# Substitutions in a nanobody against a ribonuclease 3 domain

The starting design was a 122-residue nanobody lying across the β-sheet of its target, the double-stranded RNA-binding (DRBM) domain of ribonuclease 3 from Oleidesulfovibrio alaskensis. All structures and effects on binding described here were computed, not measured.

Target sequence: DAKSTLQELTQRLFKERPVYTLLGSSGPEHEKIFKVRLLLPDGRALETEGQSVKRAEQKAAGLALELLEG

Starting design: QVQLVETGGGLVQPGGSLRLSCTASGFSVGDSAMYWVRQAPGKGLEWLSGISSRRGYTSYARSVKGRFTISRDNAKNTLYLQMNSLQPDDTAVYFCVKVEYLEGSDRGKEYWGQGTQVTVSS

Predicted structure:
């Protein structure tokens, strides 16, 4: 999955792992949207949203893989 | 106890420069991933620039690349944001943020300063 792939890539490139921070949630309980921030070992940060923390994190990891072109 | 105190904001004319300082206590800036964000009036948070933990890689948002420079001084335990060519759209409260890696997890916790106001106006 994208999170695992990103971790392997950043460990190889930078000897460090990405870090995910839960920024919060919004909306009614049955339609909650979770916002996360992904910090890459090269200093870049991405923010994404999803219907669960894990989905938001996977989306961020996918975007990060595109940024690293790797 | 982690604490971050931003200083160096103020009123500046368009085209001017400011250097923001973020003095840290309770951790070493040289060992931490840190970044600057800002919040303009009535707007959300905008990430501007980050510096990685030990290796010190830097990165910048497109809106500030070439104008802003992030750096740190480990002896003073201080993170800096040098801001050049300031424009009215740069008016905001600027925050420094430290990321703490949670043991046994790929998740982190963010610590924030109180922020410093930067106003760019004629």
């Amino acid at each position: 999955d994208a999170k695992s792939t990103l971790q392997e890539l950043t460990q190889r490139l930078f000897k460090e792992r990405p870090v995910y921070t839960l920024l919060g949630s919004s909306g009614p309980e049955h339609e909650k949207i979770f916002k996360v921030r992904l910090l890459l070992p090269d200093g870049r940060a991405l923010e994404t949203e999803g219907q669960s923390v894990k989905r938001a994190e996977q989306k961020a990891a996918g975007l990060a893989l595109e940024l690293l072109e790797g | 106890q982690v604490q971050l105190v931003e200083t160096g904001g103020g009123l500046v004319q368009p085209g001017g420069s400011l250097r923001l300082s973020c003095t840290a206590s309770g951790f070493s800036v040289g060992d931490s991933a840190m970044y600057w964000v800002r919040q303009a009036p009535g707007k959300g948070l905008e990430w501007l620039s980050g510096i990685s933990s030990r290796r010190g890689y830097t990165s910048y948002a497109r809106s500030v690349k070439g104008r802003f420079t992030i750096s740190r001084d480990n002896a003073k335990n201080t993170l800096y944001l040098q801001m050049n060519s300031l424009q009215p759209d740069d008016t905001a409260v600027y925050f420094c943020v430290k990321v703490e890696y949670l043991e046994g997890s790929d998740r982190g916790k963010e610590y924030w300063g109180q922020g410093t106001q930067v106003t760019v106006s004629s």

Numbering runs sequentially along each chain. In CDR3, D106 and G108 made backbone hydrogen bonds to target strand residue Y20, while D106, R107 and E110 formed salt bridges with target K3, E57 and R37, respectively. Binder Y35, V99 and Y101 covered the sheet around target V19, R37 and L39. CDR2 and framework W47 met the target's turn and strand from D42 to A45, with CDR2 also reaching target F14 and E16.

## S52Y/R55M

In CDR2, S52 rested against target D42, and R55 grazed target F14, K15 and E16. Predicted affinity hardly moved, so the starting design remained the running best. Y52 reached target E16, L39, L40 and P41 and hydrogen-bonded to the backbone of target R17, while M55 found no lasting partner. The extra contact brought no net gain.

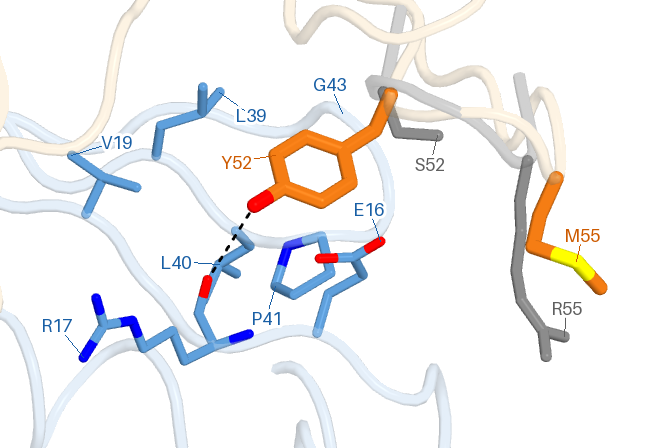
S52Y/R55M near target E16, R17, L39 and P41, with old side chains gray, new ones orange and target residues blue. The close-ups each come from a single predicted structure, whose polar contacts are dashed; the text goes by what most predictions agree on, which may be fewer bonds.

## Y57R/Y101I

Binder Y57 lay against target F14 and D42, and Y101 against target R17 and V19. This design was predicted to bind more tightly and became the running best. R57 kept both neighbours, and I101 kept V19. Arginine may suit the acidic surroundings of D42, and an aliphatic residue the nonpolar V19, but neither substitution was tested alone.

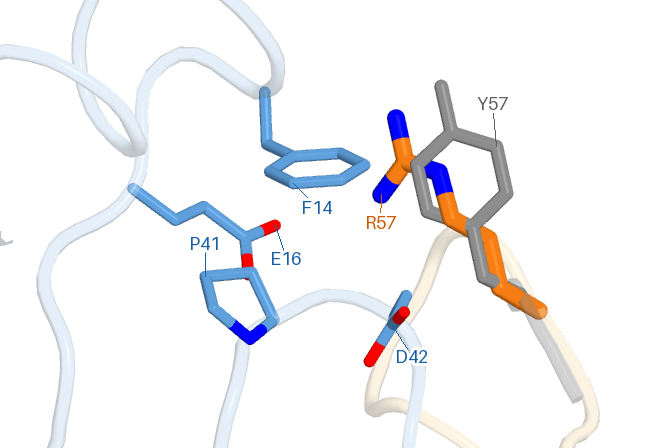
Y57R beside target F14, E16, P41 and D42.

## R57S/I101L

R57 touched target F14 and D42, while I101 sat on target V19. Predicted affinity fell steeply, and both substitutions were dropped. The complex could not be modelled reliably, so contacts offered no explanation.

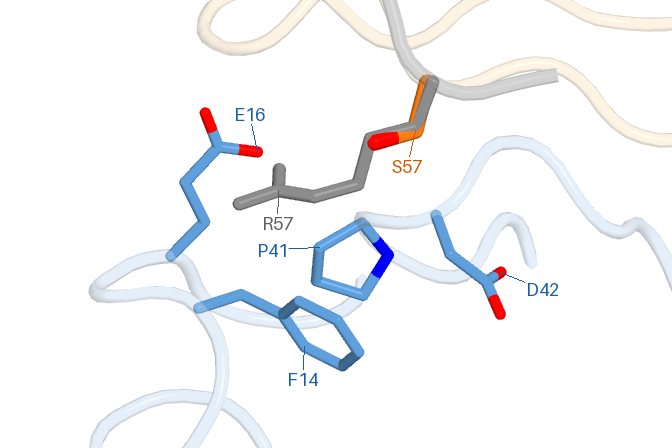
R57S with target F14, E16, P41 and D42.

## V99T/E110Q

In CDR3, V99 contacted target L39, and E110 lay against target T21 while pairing with target R37. The calculation strongly disfavored the design and left its placement uncertain. Both substitutions roughly preserved shape, which suggested that nonpolar character at 99, negative charge at 110, or both mattered.

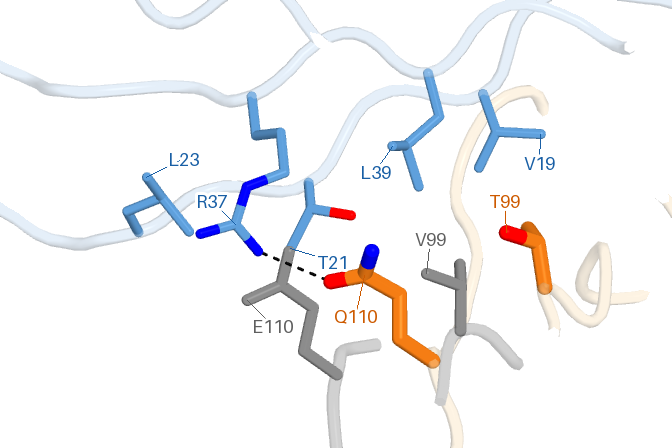
V99T/E110Q among target V19, T21, R37 and L39.

## R57S/R107H

Binder R57 leaned on target F14 and D42, and R107 formed a salt bridge with target E57, close to the like charge of target K3. The design ranked far below the running best. S57 retained only D42, H107 hydrogen-bonded to E57, and binder S105 lost a backbone hydrogen bond to target R17. The lost ion pair and lost cover of F14 were both plausible costs.

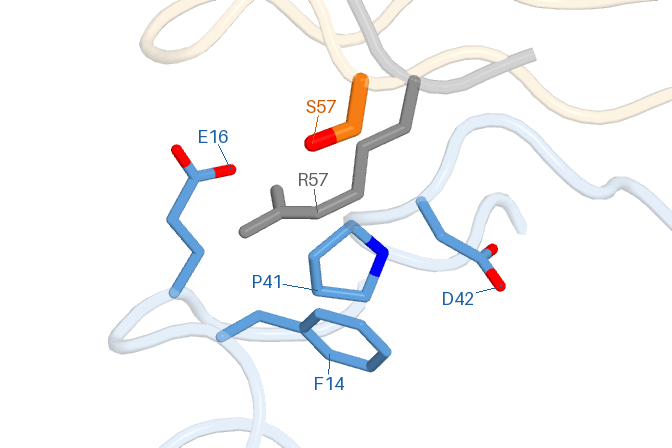
R57S near target F14, E16, P41 and D42.

## Y35F/I101V

Y35 in CDR1 lay against target R37 and hydrogen-bonded to it, while I101 touched target V19. Predicted affinity rose, and the pair was carried forward. Both smaller residues kept their packing partners, and binder S59 gained contact with target G43. The tyrosine's hydrogen bond appeared dispensable, though the gain could have come from either substitution.

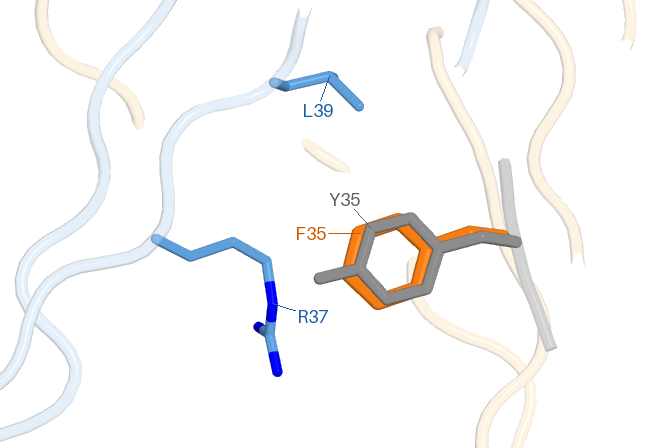
Y35F beside target R37 and L39.

## S52L/D106L

S52 now only brushed target P41 and G43. D106 paired with target K3 and met target Y20 through both packing and a backbone hydrogen bond. The leucines were predicted to weaken binding greatly. L52 touched target E16 and P41, and L106 kept the Y20 interactions but exchanged K3 for target Q7 and R17.

Elsewhere, binder W47 shifted from target R44 to R37 and L39, while binder F35 lost target R37 and binder R57 lost target D42. The nanobody seemed to have settled into a poorer position.

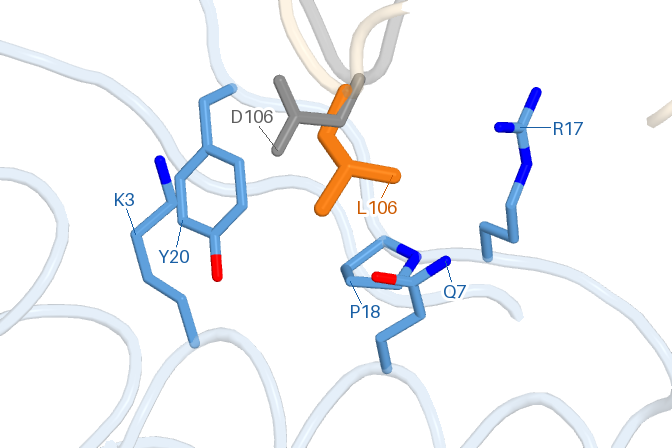
D106L among target K3, Q7, R17 and Y20.

## V99W/R107V

V99 rested on target L39, and R107 paired with target E57. This design ranked far lower, with no dependable model of the complex. Tryptophan may have crowded the sheet, and valine could not have supplied the salt bridge.

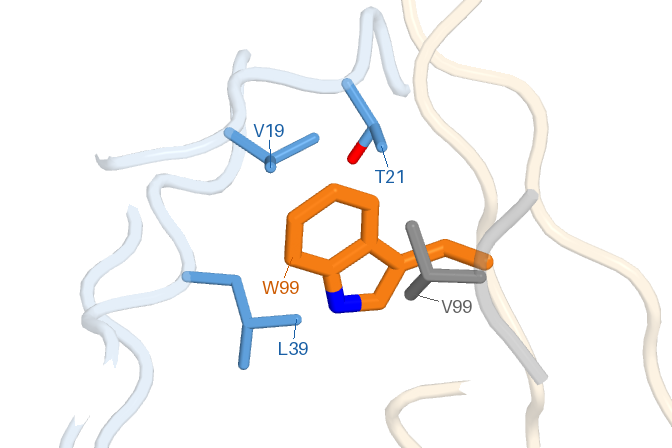
V99W laid onto the earlier design's pose, with target V19, T21 and L39.

## S59N/D106I

S59 hydrogen-bonded to the backbone of target D42 and touched target G43 and R44, while D106 engaged target K3 and Y20. Predicted affinity dropped sharply. N59 bonded to the backbone of target P41 instead, and I106 held Y20 and touched target R17 but lost K3. Binder F35, W47 and R57 changed contacts just as with S52L/D106L, hinting that a bulky nonpolar residue at 106 disturbed the wider fit.

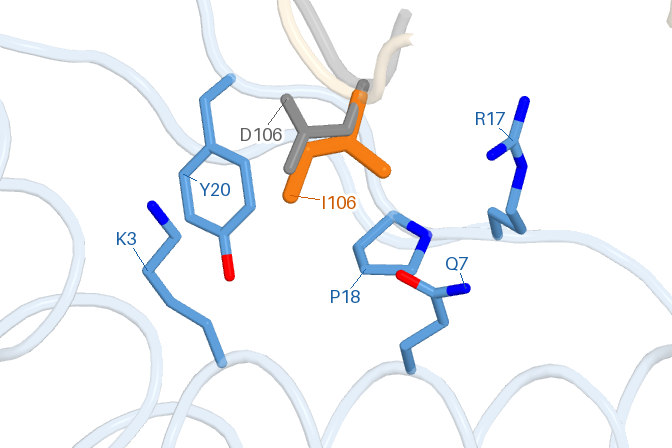
D106I among target K3, Q7, R17 and Y20.

## R54T/R107Y

R54 had no persistent contact, whereas R107 held its salt bridge to target E57. The design was predicted to bind much more weakly. T54 remained free, and Y107 spread over target Y20, T21 and L22 and hydrogen-bonded to E57. The same shift at binder F35, W47 and R57 recurred, so it was not peculiar to position 106. Broader packing apparently did not replace the charge pair.

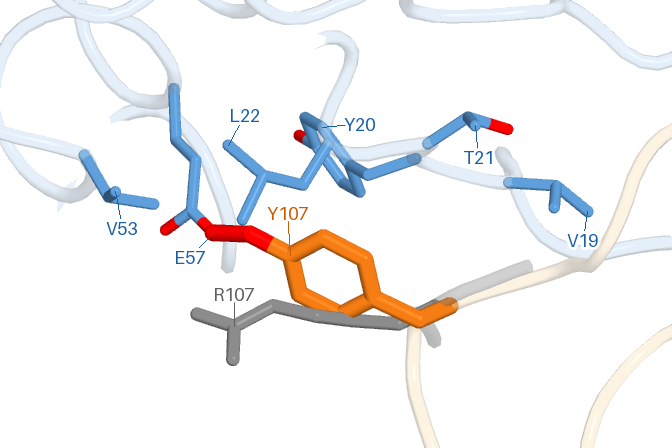
R107Y with target Y20, T21, L22 and E57.

## G50I/E110L

G50 in CDR2 sat just within reach of target G43, and E110 hydrogen-bonded to target T21 and paired with target R37. The substitutions were heavily disfavored by the calculation, and no reliable binding arrangement emerged. Leucine could make neither polar interaction, and there may have been no room for isoleucine at 50.

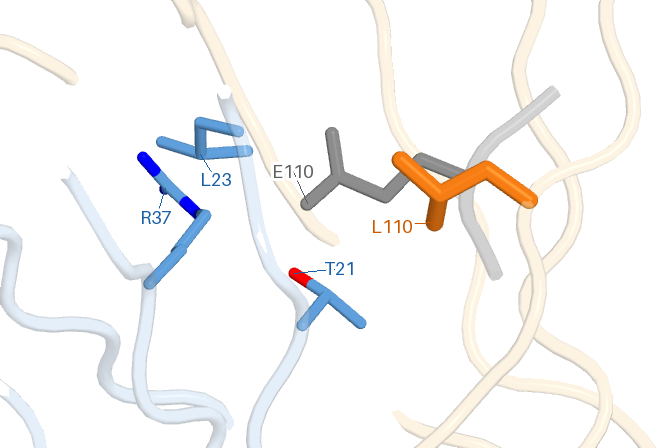
E110L beside target T21, L23 and R37.

## A33L/K109G

Binder A33 and K109 made only glancing contact with target L39 and T21, respectively. The design ranked lower than the running best. L33 now pressed against L39, and G109 stayed marginally in touch with T21. These contacts did not explain the decline, although glycine might have loosened CDR3.

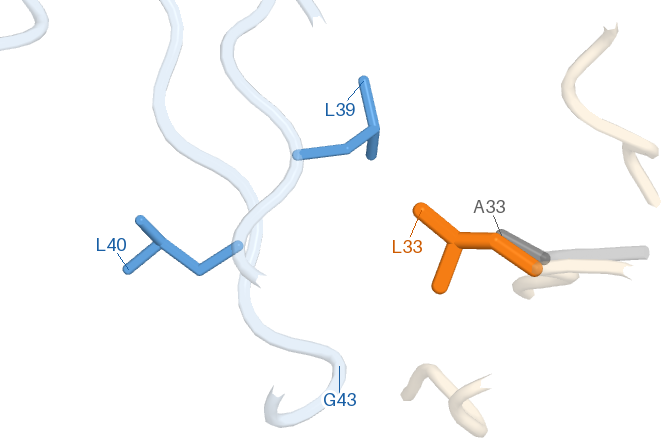
A33L near target L39, L40 and G43.

## D106G/R107Y

These CDR3 neighbours formed the salt bridges to target K3 and E57, with D106 also holding target Y20. Predicted affinity fell a long way, and the nanobody's position was unresolved. Removing both charges while adding flexibility may have unsettled the loop along the target strand.

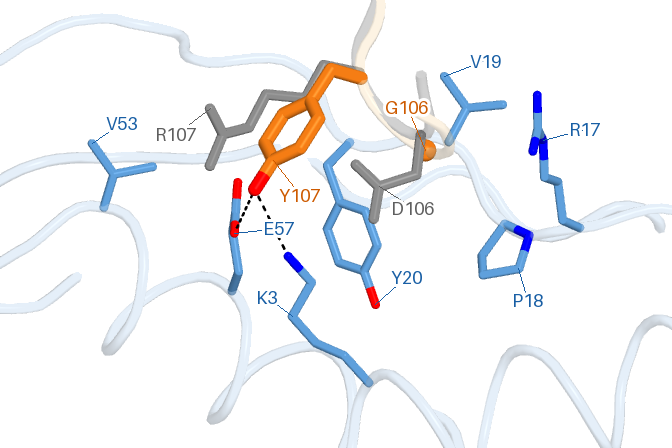
D106G/R107Y with target K3, V19, Y20 and E57.

## F35Y/R107I

F35 lay against target R37, and R107 reached target E57. Much weaker binding was predicted. Y35 regained its hydrogen bond to R37, but I107 only skimmed target V19 and Y20. Since earlier running bests had accommodated Y35, the missing salt bridge was the likelier main cause.

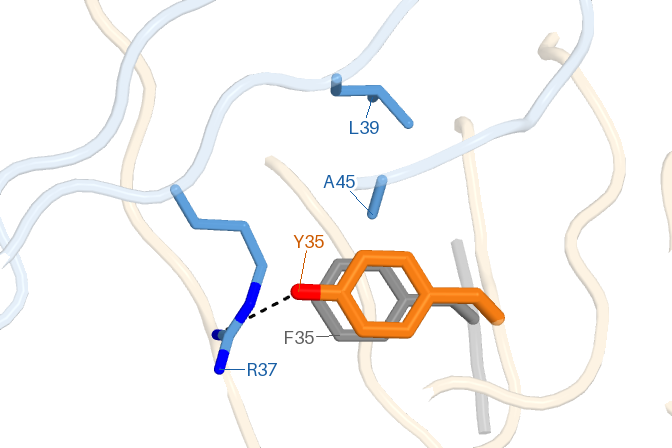
F35Y beside target R37, L39 and A45.

## R57W/S59D

R57 contacted target F14 and D42, and S59 ran along target D42, G43 and R44. The pair ranked far lower. W57 kept the same neighbours, and D59 formed a salt bridge with R44 while sitting near the negative D42. Adding an acid there while removing a nearby positive charge may have left repulsion uncompensated.

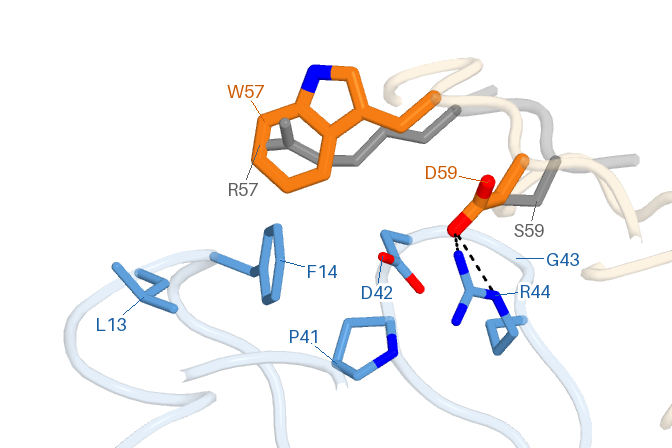
R57W/S59D among target F14, D42, G43 and R44.

## S59Y/V99Y

S59 bonded to the target backbone at D42, and V99 touched target L39. The calculation disfavored the tyrosines by a wide margin and yielded no trustworthy complex. Either ring may have been too large for its site.

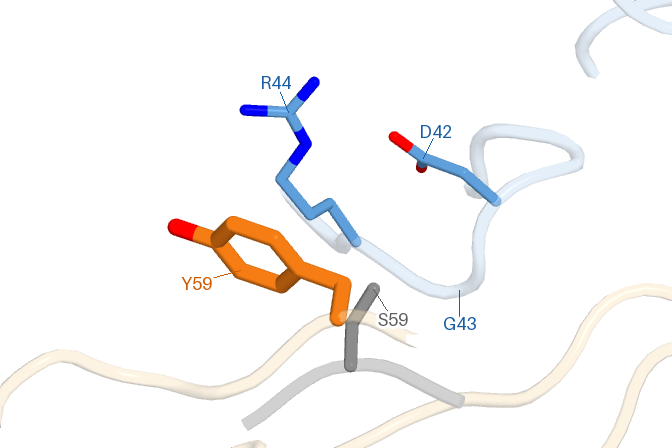
S59Y near target D42, G43 and R44.

## R107F/G108Q

R107 paired with target E57, and G108 hydrogen-bonded backbone to backbone with target Y20. The substitutions were predicted to weaken binding severely, and new contacts could not be assigned. Besides the lost charge at 107, a side chain at 108 might have obstructed the close approach of the backbones.

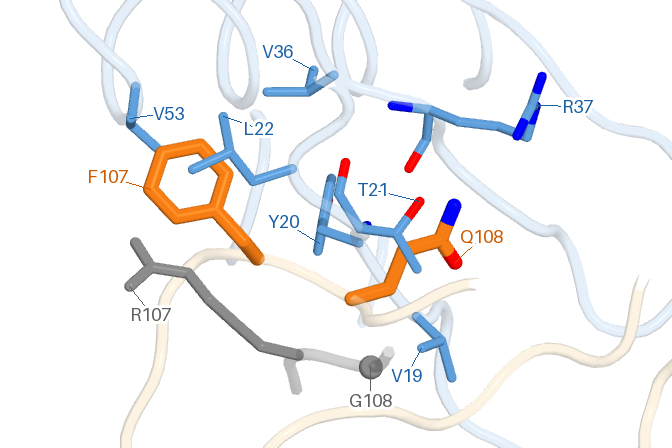
R107F/G108Q laid onto the earlier design's pose, with target V19, Y20, T21 and L22.

## R54M/G108Y

R54 made no stable contact, while G108 lay along the backbone of target Y20. Predicted affinity was far below that of the running best, and the binding geometry was uncertain. With position 54 outside the steady interface, loss of the glycine was the more probable cause.

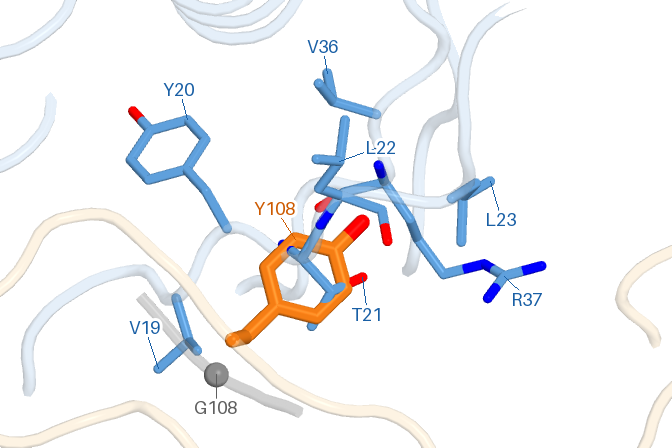
G108Y laid onto the earlier design's pose, with target Y20, T21 and R37.

## S53G/S59E

S53 had no lasting partner in the running best, and S59 contacted target D42, G43 and R44. The design was predicted to bind more tightly and became the running best. G53 stayed out of contact, while E59 formed a salt bridge with R44 despite lying against the like-charged D42. Binder D106 lost its salt bridge to target K3.

D59 had also paired with R44 in the disfavored R57W/S59D, so that bridge alone could not explain the result. Glutamate's longer reach, the retained R57 or the glycine at 53 may have made the difference.

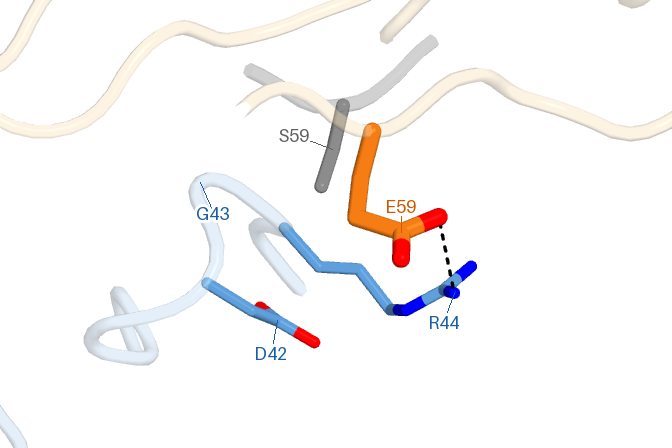
S59E beside target D42, G43 and R44.

## Y35F/S53G/Y57R/S59E/Y101V

The best design overall carried these five substitutions and ranked far above the start, with a confidently predicted interface. In that model, binder R57 also formed a salt bridge with target E16 and a hydrogen bond to the backbone of target P41.

Final design: QVQLVETGGGLVQPGGSLRLSCTASGFSVGDSAMFWVRQAPGKGLEWLSGISGRRGRTEYARSVKGRFTISRDNAKNTLYLQMNSLQPDDTAVYFCVKVEVLEGSDRGKEYWGQGTQVTVSS

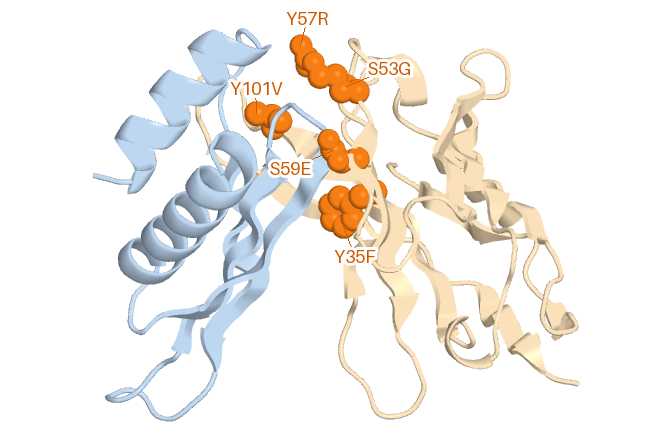
The whole final complex, with the target pale blue, the binder pale orange and side chains that differ from the start as orange spheres.

## What the predictions favored

Above all, the predictions favored a CDR3 paired with the target backbone at Y20 through D106 and G108, with R107 facing target E57 and E110 facing target R37. Every design that altered one of these four binder residues ranked far lower. Aspartate was preferred at 106 even though its bridge to target K3 appeared expendable. Substitutions always came in pairs, so these and the other single-position preferences are inferences.

Over the sheet, the favored side chains were nonpolar: phenylalanine at 35 against target R37, and compact valines at 99 and 101 against target L39 and V19. Around the target's turn, the best combination had W47 on target R44 and A45, arginine at 57 beside target F14, E16 and D42, and glutamate at 59 reaching target R44.

The predictions argued against aromatic bulk at 99, large side chains in place of G108, and trading the charges at 106, 107 or 110 for more packing. Added contact was often no help, and the designs that advanced combined matched charges or trimmed side chains with an intact CDR3 backbone pairing.